The target is a bacterial zinc finger DksA/TraR C4-type domain-containing protein.

Target sequence: MNVDLTHFQDRIETELMRLNESLAQATTDSGAVILDQSSVGRLSRMDAMQQQAMAQGMRERLLLDKRRLQFALARIEAGTFGQCCQCDADIGVERLEIDPSAVFCFDCMVERGKE

Starting binder sequence: MKLEEPVEGIAEYIQEAIENPDNKESIRDVIDLLRQAVGASKAKSEEKRKIVKKLDRVLAALENGEESNEKIIESLEEIFLEVLELVKQ

All structures and effects here are computed predictions, and none has been confirmed by experiment.

## Trial 1: Y13Q + A40V

What does Y13Q + A40V do to the starting design? On the binder's first helix, Y13 touches target L64 and R67 and hydrogen-bonds to L64's backbone. On the second, A40 rests against target A74 and R75.

The predicted effect is strongly positive, making this variant the reference. Q13 has no lasting contact, while V40 keeps alanine's partners and adds a backbone hydrogen bond to target T80. Binder E5 and E12 gain salt bridges to target K66 and R67, respectively. Valine may fill its site better, or removing tyrosine may let the first helix settle.

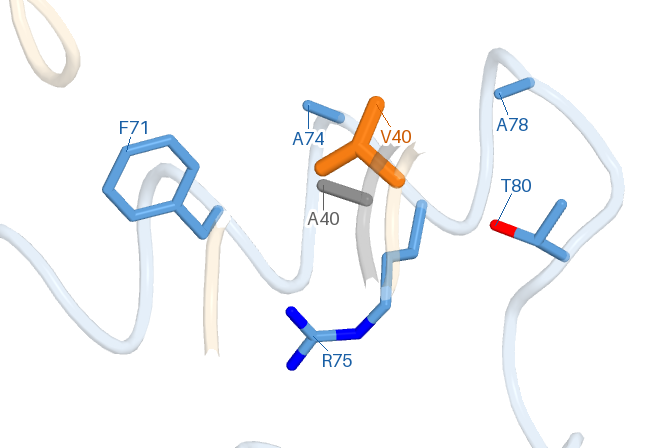
A40V near target F71, A74, R75, A78 and T80, with the old side chain gray, the new one orange and target residues blue. Dashes in these pictures mark polar contacts in a single prediction; the discussion ignores those that don't recur across predictions.

## Trial 2: G9A + G39Y

How does the binder take to G9A + G39Y? G9, in the first helix, grazes target R67, and G39, in the second, makes a backbone hydrogen bond to target T80.

The predicted effect is strongly negative. A9 meets R67, and Y39 reaches target R75, T80, C85 and D88, but the binder shifts and its E5 and L3 lose contacts. Making room for the new side chains may displace it.

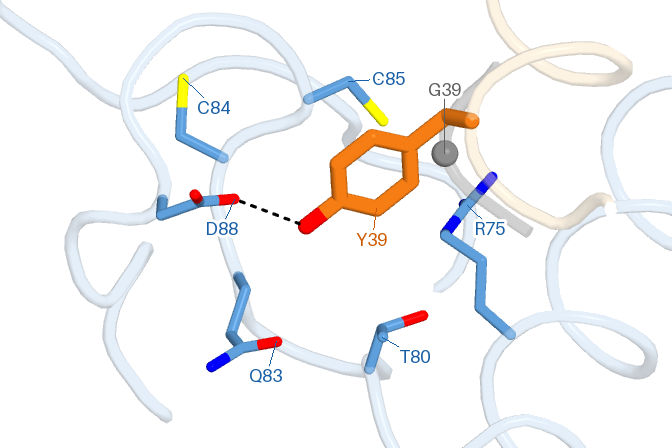
G39Y beside target R75, T80, C85 and D88.

## Trial 3: D29P + K48E

What follows from D29P + K48E? Second-helix D29 forms a salt bridge with target R61 and touches L64, while third-helix K48 brushes target C85.

Here the predicted effect is strongly negative, with no reliable binding arrangement. Proline could disrupt the helix, and glutamate could be repelled by target D88.

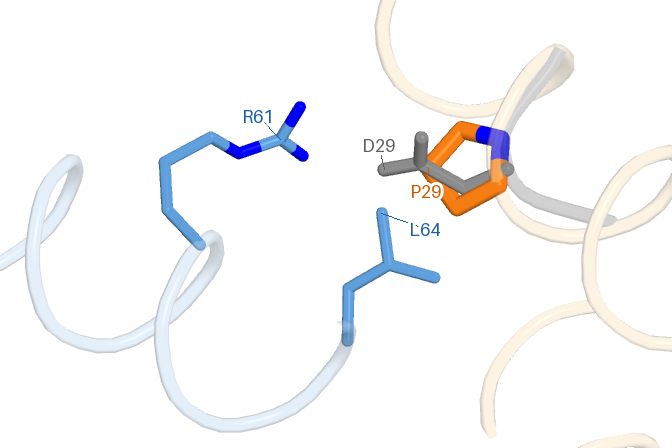
D29P overlaid on the reference pose, near target R61 and L64.

## Trial 4: L3F + G39D

Is L3F + G39D an improvement? L3, early in the first helix, lies against target F71 and A74, and G39 bonds through its backbone to target T80.

The binder can no longer be placed confidently, and the predicted effect is strongly negative. As with tyrosine, a side chain at 39 may crowd the site, although F3 could also contribute.

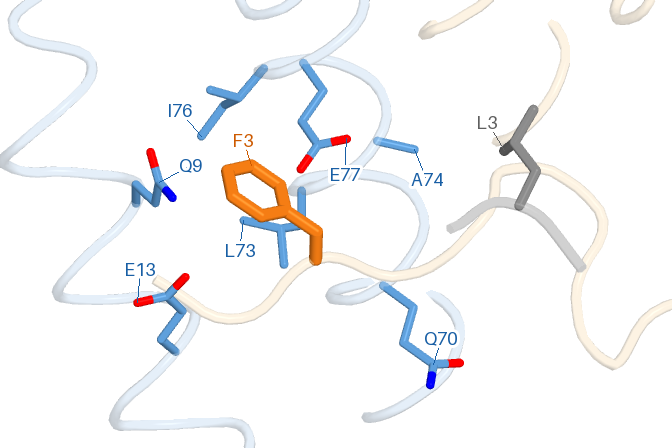
L3F overlaid on the reference pose, near target Q70, L73, A74 and E77.

## Trial 5: I10F + G39R

What about I10F + G39R? First-helix I10 contacts target F71, and G39 again starts beside target T80.

The predicted effect is strongly negative, and the pose is uncertain. Aromatic, acidic and basic replacements for G39 have now all fared poorly, suggesting a lack of space, though each came with another change.

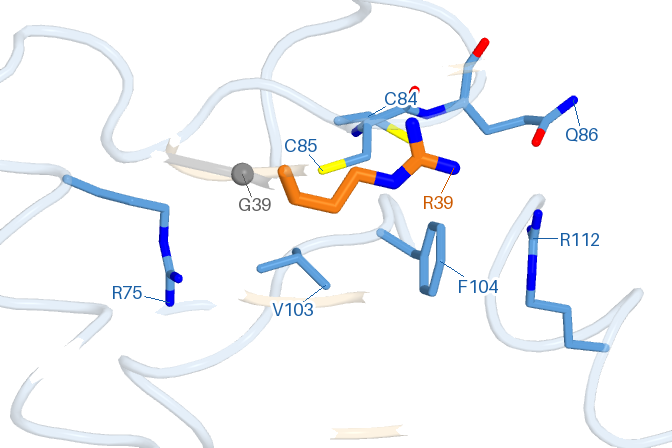
G39R overlaid on the reference pose, near target R75, C85 and F104.

## Trial 6: E25D + L33A

What happens when E25D + L33A shortens side chains on the second helix? E25 pairs with target R61, and L33 sits against target L64 and R67.

This pair has a plainly negative predicted effect. D25 loses steady contact, and A33 only skims target F71. Both probably fall short of their former partners, with alanine leaving a hydrophobic gap.

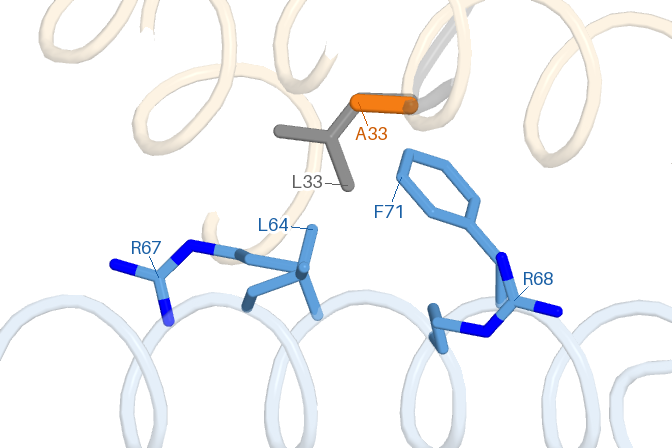
L33A among target L64, R67, R68 and F71.

## Trial 7: L3K + E25K

How do the lysines of L3K + E25K fare? They replace L3's packing against target F71 and A74 and E25's salt bridge to target R61.

The predicted effect is about neutral. K3 has no stable partner and K25 scarcely reaches target L64, while binder Q13 gains a hydrogen bond to target R67. The old contacts appear dispensable, which points toward L33A in the previous trial.

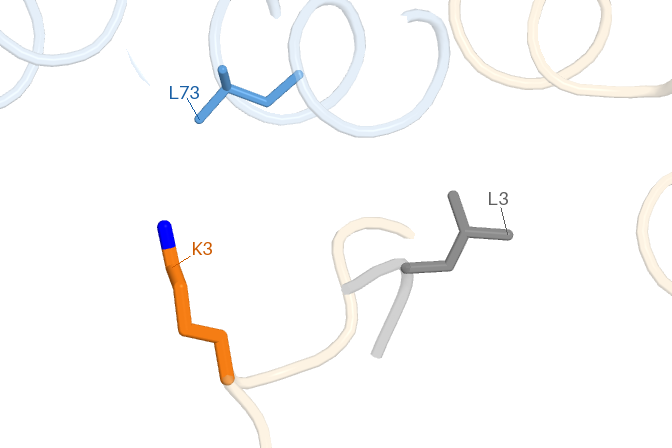
L3K near target L73, with the old binder overlaid on the new pose.

## Trial 8: E5D + K48L

Where does E5D + K48L lead? First-helix E5 makes salt bridges with target K66 and R67 and touches Q70, while K48 sits at the edge of target C85.

The result is a large negative predicted effect. Neither new residue holds a contact, and binder V40 loses its hold on target R75 and T80. Aspartate may be too short or too poor a helix former, or position 48 may prefer a positive charge.

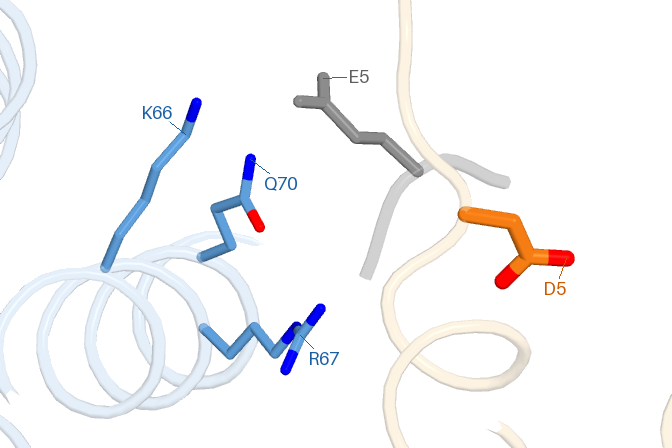
E5D near target K66, R67 and Q70.

## Trial 9: E25W + S41G

What comes of E25W + S41G? E25 pairs with target R61, and S41, in the loop after the second helix, lightly touches target T80.

The predicted effect is strongly negative, and no dependable pose emerges. Since the salt bridge was expendable with K25, tryptophan's bulk or a looser glycine loop seems the likelier cause.

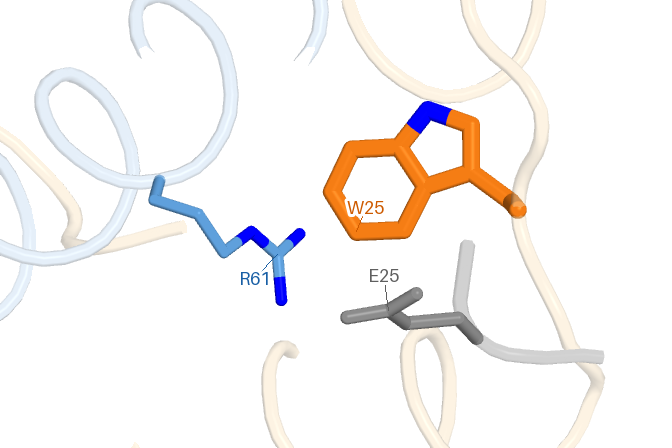
E25W overlaid on the reference pose, beside target R61.

## Trial 10: K2H + E5L

Does K2H + E5L make a difference? K2, at the binder's N-terminus, grazes target L73 and E77, and E5 pairs with target K66 and R67.

The predicted effect is essentially neutral. Neither replacement keeps a steady contact, though binder Q13 bonds to target R67. E5's salt bridges therefore look optional, and their loss alone is unlikely to explain trial 8.

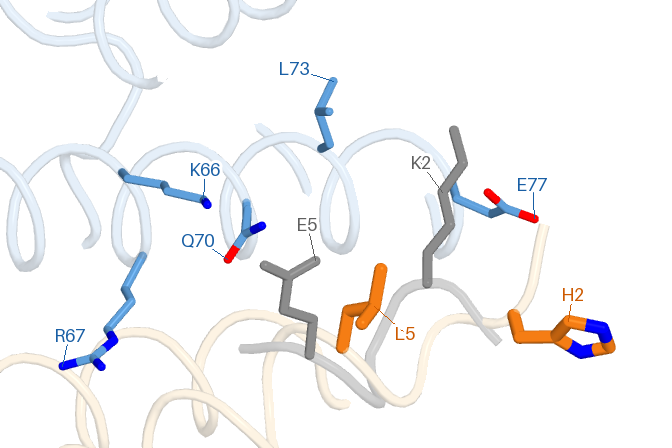
K2H and E5L near target K66, R67, Q70, L73 and E77.

## Trial 11: Q36V + V52S

What does Q36V + V52S bring? Second-helix Q36 nestles among target R68, F71 and S101, hydrogen-bonding to R75 and the S101 backbone. Third-helix V52 touches target F104.

The predicted effect is strongly negative. V36 contacts only target F71 and V103, S52 loses touch, and the binder shifts. Short, branched valine may fill glutamine's pocket poorly, while serine gives up hydrophobic packing.

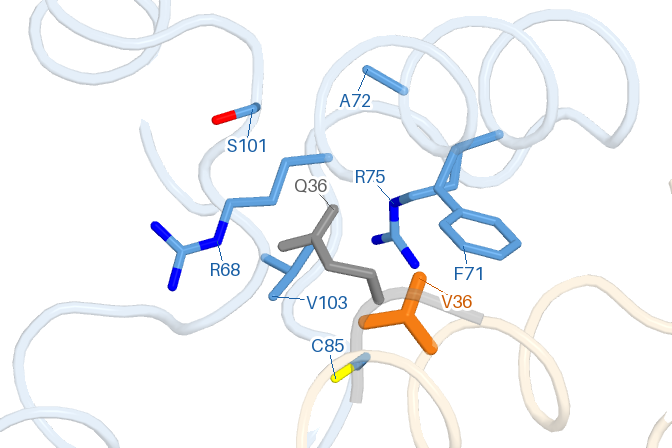
Q36V among target R68, F71, R75, S101 and V103.

## Trial 12: R35V + S45N

Will R35V + S45N matter? Second-helix R35 lies on target F104, near the like charge of R112, and third-helix S45 hydrogen-bonds to target D88.

Little moves, and the predicted effect is about neutral. V35 still meets F104 and N45 still bonds to D88. Both roles seem preserved, and removing the nearby like charge brings no evident gain.

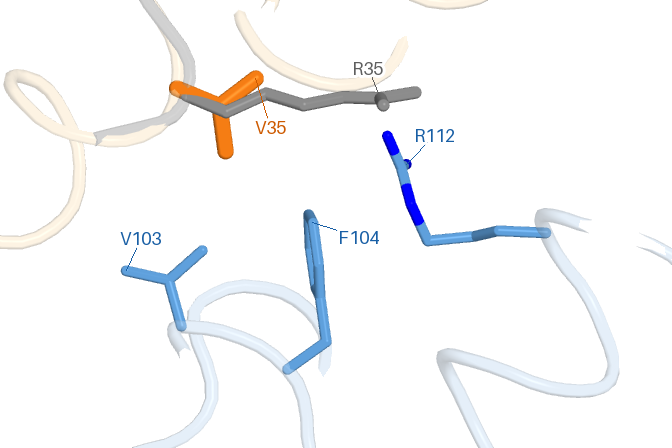
R35V near target V103, F104 and R112.

## Trial 13: I10M + Q36F

How does I10M + Q36F turn out? Both original residues touch target F71, and Q36 also bonds to target R75 and S101.

A strongly negative predicted effect comes with an unreliable pose. A rigid ring may not fit at 36, or F71 may need isoleucine's shape at 10.

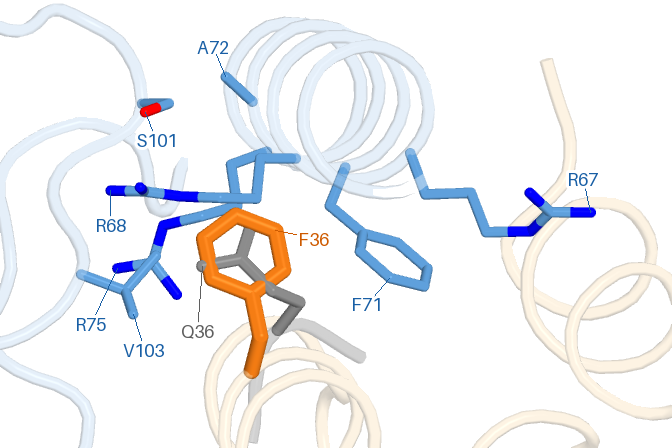
Q36F among target R68, F71, R75, S101 and V103.

## Trial 14: D29S + Q36M

What is the effect of D29S + Q36M? D29 supplies a salt bridge to target R61, and Q36 supplies hydrogen bonds to target R75 and S101.

The predicted effect is roughly neutral. S29 still touches target L64. M36 fits among target R68, F71, S101 and V103, keeping the backbone bond to R75. Set beside valine and phenylalanine, this suggests that a long, flexible shape matters more at 36 than side-chain hydrogen bonds.

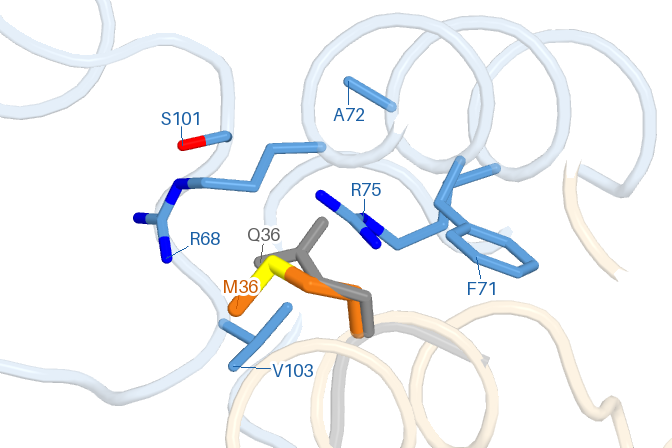
Q36M among target R68, F71, R75, S101 and V103.

## Trial 15: K2L + K48R

What happens with K2L + K48R? Both lysines make only glancing contact, K2 with target L73 and E77, and K48 with target C85.

The predicted effect is clearly positive, and this becomes the reference. L2 packs against target L73, A74 and E77, with a backbone bond to E77. R48 hydrogen-bonds to the backbones of target C84, C85 and C87 and forms a salt bridge with D88. Leucine suits a hydrophobic patch, and arginine can donate to several backbone oxygens at once, so either may drive the gain.

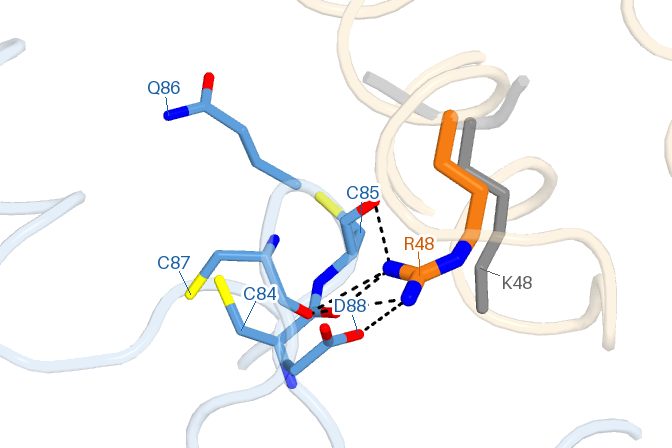
K48R beside target C84, C85, Q86, C87 and D88.

## Trial 16: E12D + V38Q

How does the new reference respond to E12D + V38Q? First-helix E12 pairs with target R67, and second-helix V38 rests on target C85.

The predicted effect is strongly negative, leaving no trustworthy pose. Aspartate may not reach R67, and the longer, polar glutamine may not fit valine's site.

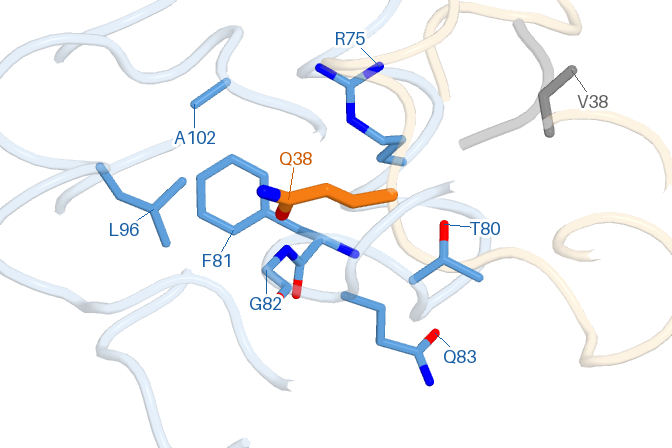
V38Q overlaid on the reference pose, near target R75, T80, F81 and Q83.

## Trial 17: L2Y + E5Q

What does L2Y + E5Q offer? L2 covers target L73, A74 and E77, while E5 pairs with target R67 and hydrogen-bonds to Q70.

The predicted effect is about neutral, so the reference stands. Y2 keeps leucine's contacts and adds a hydrogen bond to target Q9, while Q5 keeps the Q70 bond without the salt bridge. Tyrosine seems to cover the patch comparably.

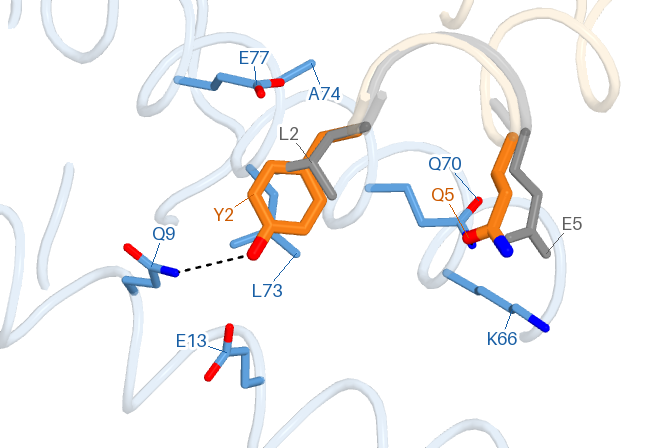
L2Y and E5Q near target Q9, Q70, L73, A74 and E77.

## What this target wants

The best design carries K2L + Y13Q + A40V + K48R. It has a confidently modelled interface and a large predicted advantage over the start.

Final binder sequence: MLLEEPVEGIAEQIQEAIENPDNKESIRDVIDLLRQAVGVSKAKSEERRKIVKKLDRVLAALENGEESNEKIIESLEEIFLEVLELVKQ

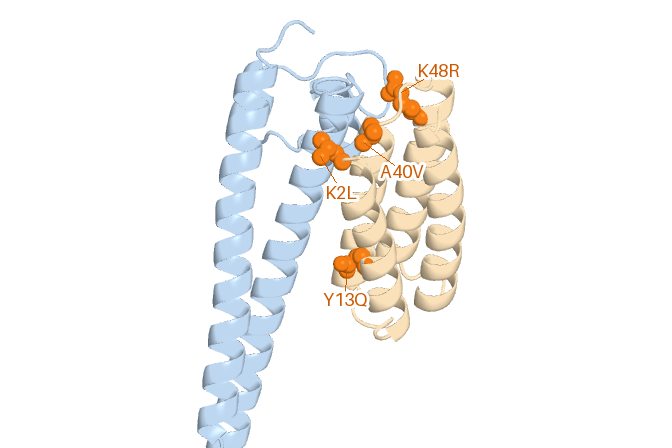
The final complex, with the target pale blue, the binder pale orange and the changed side chains as orange spheres.

The predictions favor hydrophobic cover around target F71, supplied by binder P6, V7, I10, L33 and A37, with a long, flexible glutamine or methionine at 36. Toward target R75 and T80, they favor glycine at 39 and valine at 40, paired with glutamine at 13. Leucine or tyrosine at 2 suits target L73 and A74. The target's cysteine loop is best met by arginine at 48, with valines at 38 and 52 packing nearby.

The salt bridges from binder E5, E25 and D29 appear expendable. The predictions argue against side chains at 39, a branched or aromatic residue at 36, shrinking L33, proline within the second helix, and an acidic or hydrophobic residue at 48. Because the changes came in pairs, each of these preferences remains an inference.